Design review of a nanobody against a Deinococcus DUF3293 protein

The target was a DUF3293 domain-containing protein from Deinococcus, or possibly one domain of it: MTRRGPGPGPAPHRDPRHGDPLHGDPLRHAFLTTRYGTAAEPAWLSGRPGPGPGWAAGRWGIVTAWNPAGQQADSSSNAARQAELERRLRSLGRPFFPGHNGEGEWQEPTFIVRGLGPAELAGLGGDFGQAAVLHGSGTRAALLWLDGSQVTGAERRWLVSEPPQPA

The starting binder was a nanobody (VHH): EVQLVESGGGLVQTGDSLRLSCAASGSTFDFYYMAWFRQAPGKQRELVARVNIFGSPLYADFAKVRFTISRDTAKQTVYLQMSSLRPEDTAVYYCAVRYGGETYWGQGTQVTVSS

The site comprised a helical stretch around target Pro26 to Thr33, a loop from Trp66 to Asp74, and an acidic segment from Glu103 to Glu108. In that segment, target Trp106 lay against binder Tyr33, Ala35, Phe37, Arg50, Ala96, Arg98 and Thr103. Numbering runs sequentially along each chain and follows no antibody scheme. Every structure and binding effect described here was predicted by computation, not measured. At each step, a script applied edits to the running best.

The first step combined Gly55→Thr in CDR2 with Arg98→Met in CDR3, and the model output was greatly impaired binding. Binder Gly55 had grazed target Gln72, while Arg98 had formed a salt bridge with target Glu103 and rested against Trp106. The variant could not be placed reliably, so its contacts were unknown. Methionine cannot form that bridge, which was a plausible cost, although the loss of a flexible glycine may also have mattered.

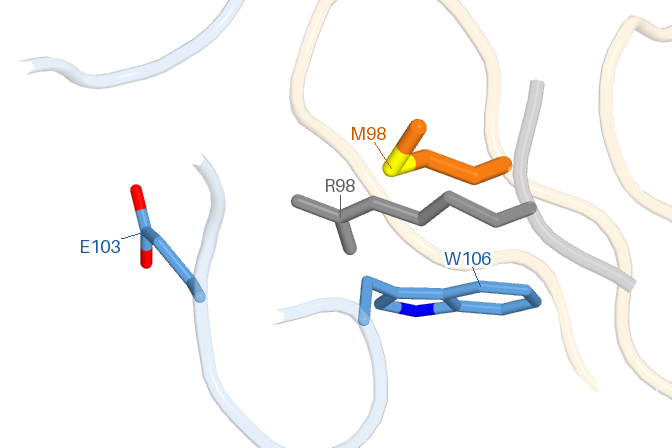
Arg98→Met, with the old side chain in gray, the new one in orange, and target Glu103 and Trp106 in blue. Each close-up shows one of several predicted models, with close polar atoms joined by dashes; the text goes by what most predictions agree on, which may be fewer bonds.

The variant with Ile53→Leu in CDR2 and Tyr99→Asp in CDR3 was predicted to be far better able to bind the target. Leu53 kept the contact that isoleucine had made with target Pro26. Where Tyr99 had leaned on target His29, Asp99 hydrogen-bonded to it, and binder Phe29 now lay against the same histidine. A short carboxylate may have suited this imidazole better than a bulky ring did, but neither edit was tested alone. Both were carried forward.

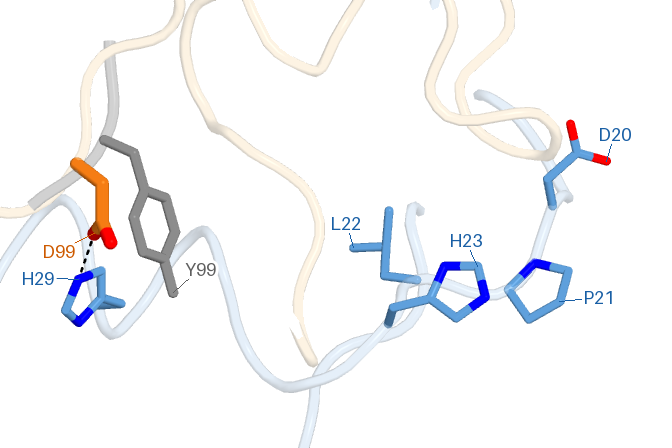
Tyr99→Asp beside target His29 and the stretch from Asp20 to His23.

For Arg98→Tyr alone, computed binding was lower. The tyrosine still lay against target Trp106, but the salt bridge to Glu103 was gone. New contacts elsewhere, including a hydrogen bond from the backbone of binder Gly101 to target Thr33, did not compensate. This suggested that position 98 needed its positive charge as well as its contact with the tryptophan, and Arg98 stayed.

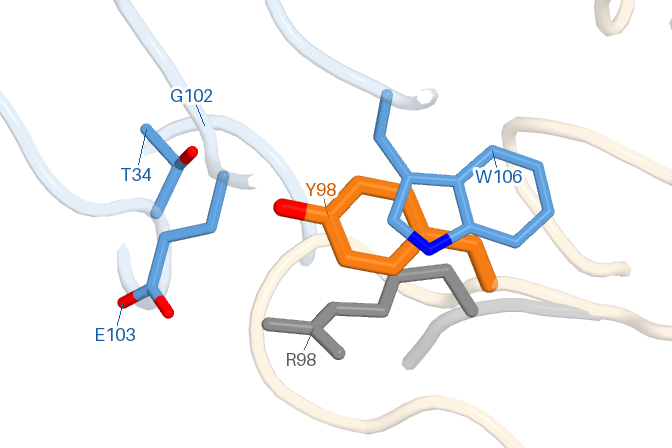
Arg98→Tyr with target Thr34, Glu103 and Trp106.

Predicted binding with Asp30→Leu in CDR1 and Asn52→Arg in CDR2 worsened sharply. In the running best, binder Asp30 had touched target Pro26 and hydrogen-bonded to His23, partly backbone to backbone, while binder Asn52 had only brushed target Asn67. No dependable complex emerged for the variant. A long arginine may have been hard to accommodate at position 52, but its effect could not be separated from that of the leucine.

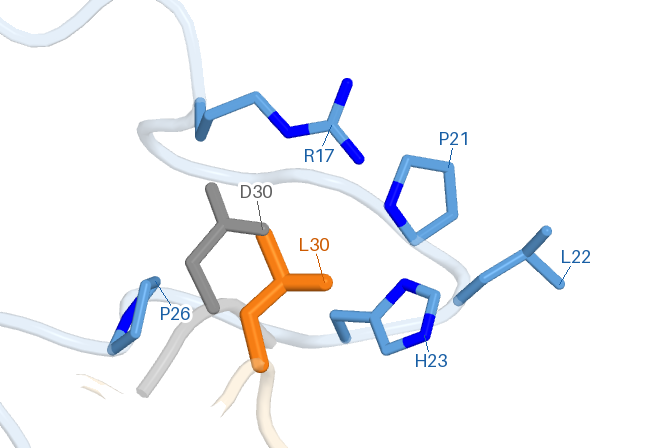
Asp30→Leu near target Arg17, His23 and Pro26.

With Ser56→Leu in CDR2 and Arg98→Ile, the modelled grip on the target was much looser than before. Binder Ser56 had sat against target Ala73 and hydrogen-bonded to its backbone, and Arg98 had paired with target Glu103. Neither hydrocarbon side chain could reproduce those polar interactions. That was a reasonable explanation, though the variant's placement was too uncertain to confirm it.

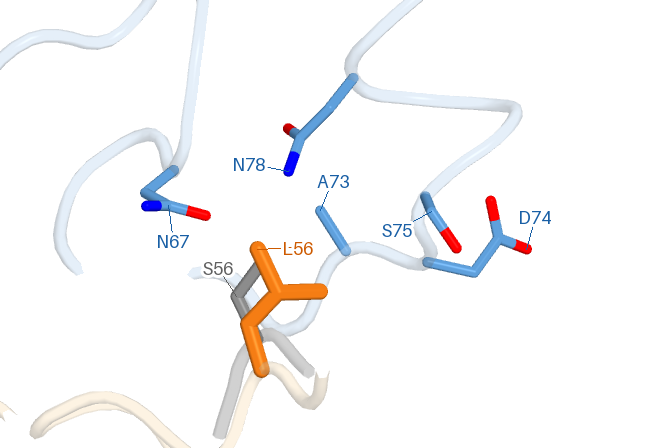
Ser56→Leu among target Asn67, Ala73, Asp74 and Asn78.

The model output for Asp30→Gly was improved binding. The hydrogen bonds to target His23 disappeared, Gly30 made only glancing contact with target Pro26, and the binder shifted on the target. The lost contacts did not explain the gain. Removing the side chain, or freeing the backbone, may have let the rest of the interface settle more favorably. Gly30 joined the running best.

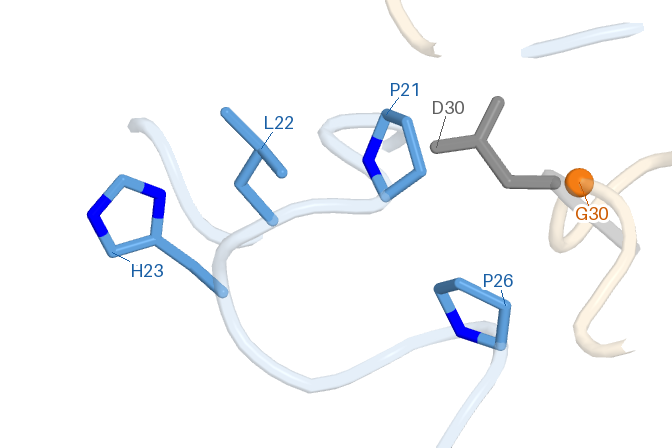
Asp30→Gly with target Pro21, Leu22, His23 and Pro26.

The next step, Gly26→Thr in CDR1 with Phe54→Ile in CDR2, was expected to leave the binder less able to bind. Binder position 26 had no consistent target contact in either form. Phe54 had rested against target Leu27, Ala69 and Gly70, whereas Ile54 merely skimmed loop residues between Asn67 and Gln72. The aromatic ring probably spanned the space between helix and loop better than the shorter, branched side chain, although an indirect cost from Thr26 remained possible.

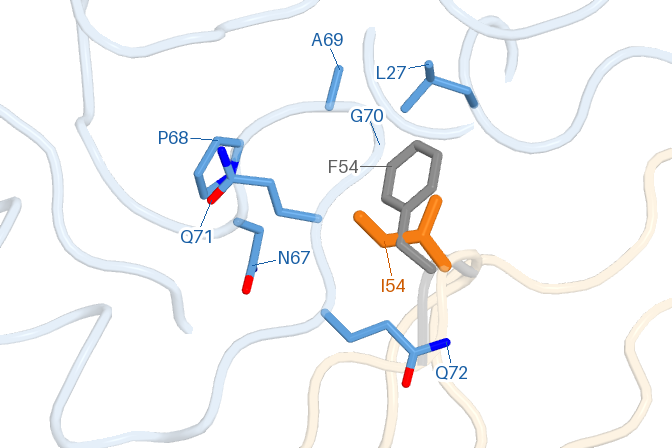
Phe54→Ile with target Leu27 and the loop from Asn67 to Gln72.

For Tyr33→Arg in CDR1 with Gly55→Phe, predicted binding was much lower. Binder Tyr33 had lain against target Trp106 and Glu108 and hydrogen-bonded to the glutamate. Arg33 touched target Ala30 and Trp106 but, despite its charge, did not pair with Glu108. Phe55 reached target Ala69 and Ala131, where glycine had only grazed Gln72. The binder shifted, gaining salt bridges from its Arg50 and Lys64 to target Glu108 and Asp74, while its framework residues Phe37 and Leu47 lost contact with Trp106 and Glu105, respectively. The new charge pairs apparently could not repay the disturbed packing.

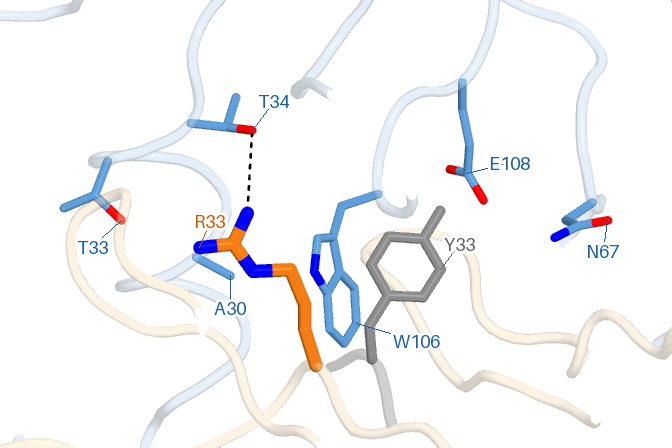
Tyr33→Arg with target Ala30, Asn67, Trp106 and Glu108.

Computed binding with Tyr32→Arg in CDR1 and Arg50→Tyr in CDR2 worsened greatly. Binder Tyr32 had covered target Leu27 and Ala30, and Arg50 had hydrogen-bonded to the backbone of target Glu105, Trp106 and Gln107. The variant had no trustworthy bound arrangement. Either edit could have been responsible, since one brought charge to a nonpolar patch and the other removed a guanidinium group well suited to backbone carbonyls.

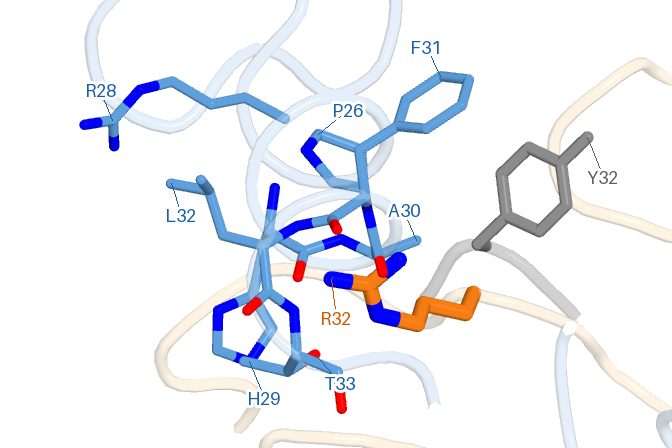
Tyr32→Arg, with the variant laid onto the earlier design's pose, beside target Pro26, His29, Ala30 and Thr33.

The variant carrying Thr28→Ile in CDR1 and Pro57→Phe in CDR2 had a tighter predicted grip than the running best. Neither original residue had made a lasting target contact, and Ile28 made none either. Phe57, however, lay against target Asp74 and formed a backbone-to-backbone hydrogen bond with Ala73. Proline lacks an amide hydrogen and restricts the chain, so replacing it may have allowed this pairing. Binder Ser56 also gained contact with target Asn67, Asp99 settled against His29, and the Gly101 backbone bonded to Thr33. Both edits were carried forward, with their separate contributions unresolved.

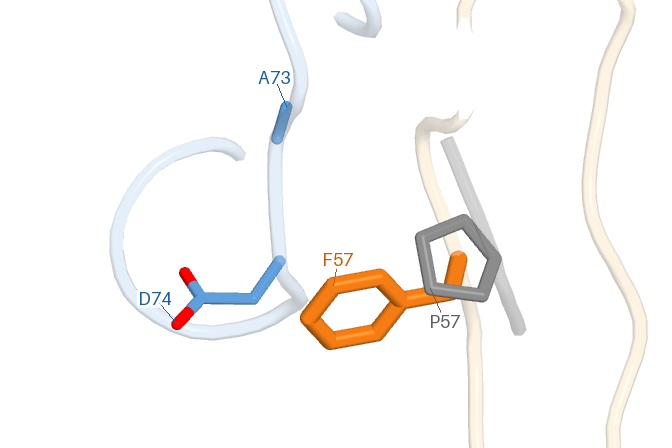
Pro57→Phe beside target Ala73 and Asp74.

For Phe31→Lys in CDR1 with Arg98→Tyr, the model returned severely impaired binding. Binder position 31 only brushed target Pro26 before and after. Tyr98 again kept contact with target Trp106 and gave up the bridge to Glu103, and new hydrogen bonds from binder Tyr32, Tyr33 and Gly100 did not rescue it. The drop was larger than with Arg98→Tyr alone, which could have reflected either Lys31 or the changed running best.

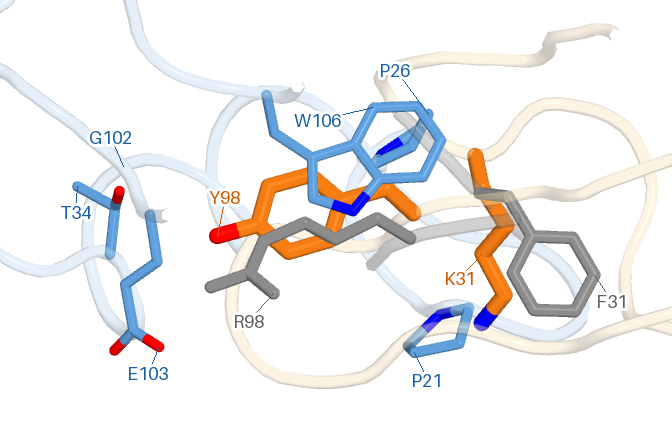
Arg98→Tyr and Phe31→Lys with target Pro26, Thr34, Glu103 and Trp106.

Gly100→Phe in CDR3 was predicted to leave the binder far less able to bind. The glycine had lightly touched target Ala30, Thr33 and Thr34. The new ring pressed against His29, Ala30 and Thr33, but binder Asp99 lost its packing against His29, and the hydrogen bonds from binder Gly101 to target Thr33 and from Ser56 to Gln71 disappeared. This single edit suggested that the loop needed glycine's small size or flexibility to lie close to the helix.

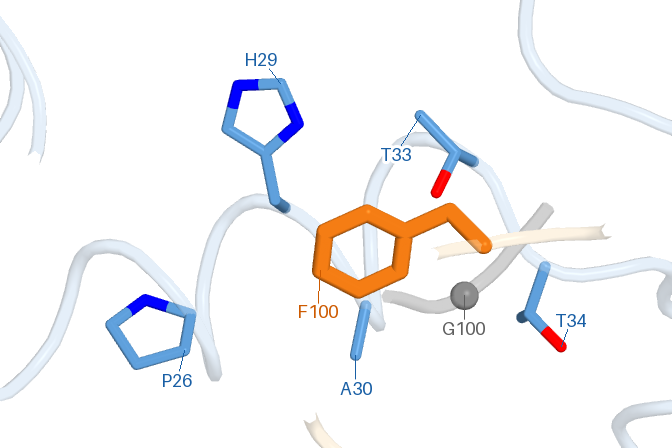
Gly100→Phe with target His29, Ala30, Thr33 and Thr34.

For Phe57→Trp, modelled binding was about steady. Tryptophan preserved the backbone hydrogen bond with target Ala73 and the contact with Asp74, and it also reached Gln72. The larger ring brought no evident benefit, consistent with the backbone pairing mattering more here than ring size. The running best kept Phe57.

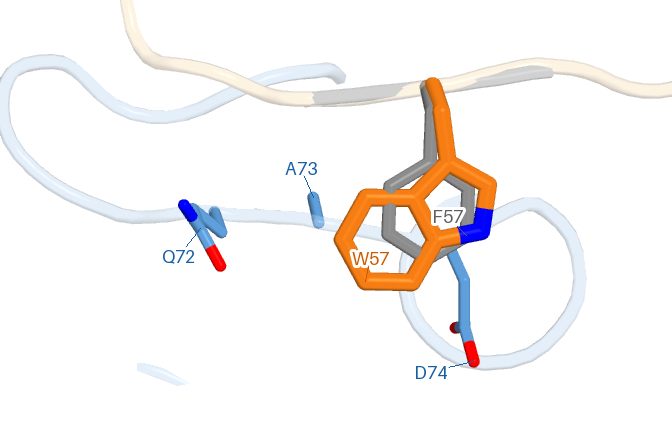
Phe57→Trp beside target Gln72, Ala73 and Asp74.

Predicted binding with Asp99→Tyr and Gly100→Tyr worsened markedly. Asp99 had hydrogen-bonded to target His29 and, backbone to backbone, to Ala30, whereas Tyr99 simply leaned on the histidine. Tyr100 replaced glycine's light touch with packing against target His29 and Thr33. Binder Gly101 again lost its bond to Thr33, and Ser56 no longer nestled against target Ala73. Bulk in this part of CDR3 seemed to come at the expense of well-placed hydrogen bonds.

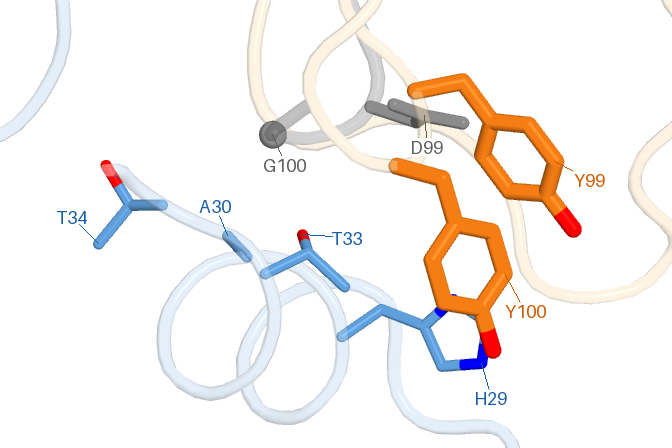
Asp99→Tyr and Gly100→Tyr with target His29, Ala30, Thr33 and Thr34.

When Arg50→Tyr was paired with Gly100→Tyr, the computed grip was far looser than before. The step removed both the arginine that held the target backbone from Glu105 to Gln107 and the glycine beside the helix. The variant could not be positioned with confidence, so no new contacts could be assigned. Each substitution had already appeared in a poorly performing pair, but neither had been isolated.

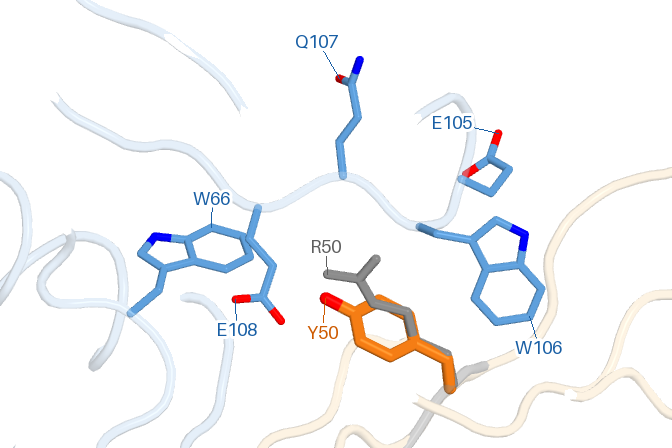
Arg50→Tyr, with the variant laid onto the earlier design's pose, near target Trp66 and Glu105 to Glu108.

The model output for Phe29→Leu with Gly30→Arg, both in CDR1, was impaired binding. Binder Phe29 had rested on target His29, while Leu29 made no consistent contact. Arg30 reached target Gly24 and His29 and hydrogen-bonded to the latter, where glycine had only skimmed Pro26. Meanwhile, binder Asp99 lost its packing against His29, and Gly101 lost its bond to target Thr33. The arginine's contacts apparently did not make up for the arrangement lost around the histidine.

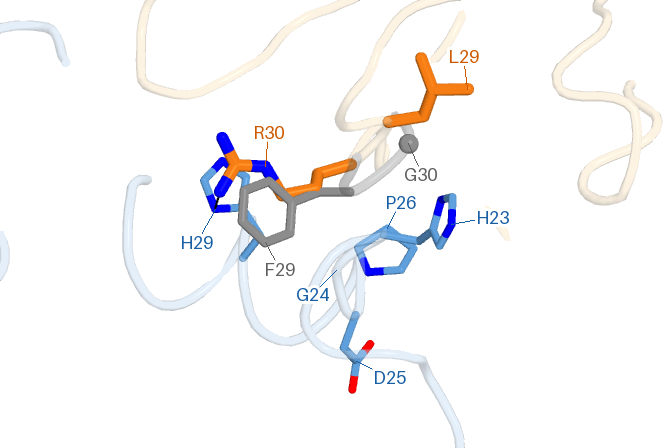
Gly30→Arg and Phe29→Leu with target His23 to Pro26 and His29.

The variant with Phe31→Val and Asp99→Gly was expected to be much less able to bind. Val31 brushed target Pro26 as phenylalanine had, but Gly99 kept none of aspartate's contacts with target His29 and Ala30. Although new hydrogen bonds formed elsewhere, binder Tyr32 left target Leu27, and Arg50 and Ser56 lost their bonds to the backbone of target Trp106 and Gln71, respectively. Losing Asp99 was the more visible cause, but Phe31 may also have supported the shape of CDR1.

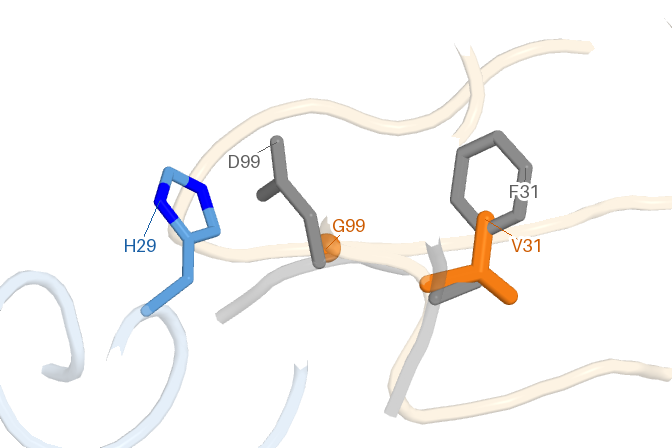
Asp99→Gly and Phe31→Val with target His29.

The best design overall carried Thr28→Ile, Asp30→Gly, Ile53→Leu, Pro57→Phe and Tyr99→Asp. It was predicted to bind far better than the starting nanobody, and its interface was modelled with confidence.

Its sequence was: EVQLVESGGGLVQTGDSLRLSCAASGSIFGFYYMAWFRQAPGKQRELVARVNLFGSFLYADFAKVRFTISRDTAKQTVYLQMSSLRPEDTAVYYCAVRDGGETYWGQGTQVTVSS

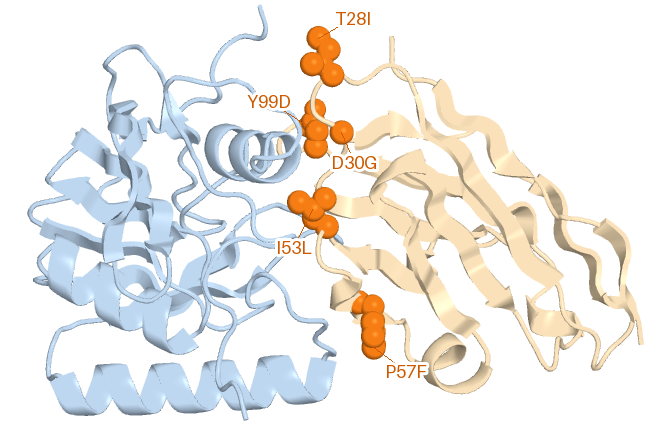
The final complex, with the target in pale blue, the binder in pale orange, and the side chains that differ from the start as orange spheres.

The predictions favored a binder that enclosed target Trp106 and satisfied the polar groups around it. On the binder, that meant a positive Arg98 for target Glu103, Arg50 for the neighboring backbone, and a hydrogen-bonding aromatic, Tyr33, for Glu108. Of these, only Arg98 was tested alone. Binder Ala35, Phe37, Leu47, Ala96 and Thr103 completed this patch and were never edited.

Along the target helix, the predictions favored nonpolar or aromatic side chains at binder positions 29, 32, 53 and 54, a short hydrogen-bonding aspartate at 99 for target His29, and glycine at binder positions 30 and 100. At the target loop around Ala73, they favored a small polar Ser56 and backbone pairing from position 57, where phenylalanine and tryptophan served about equally. They disfavored uncharged replacements for Arg98, aromatic bulk at 100, and edits that gained new contacts while disturbing those around target Trp106, His29 and Thr33.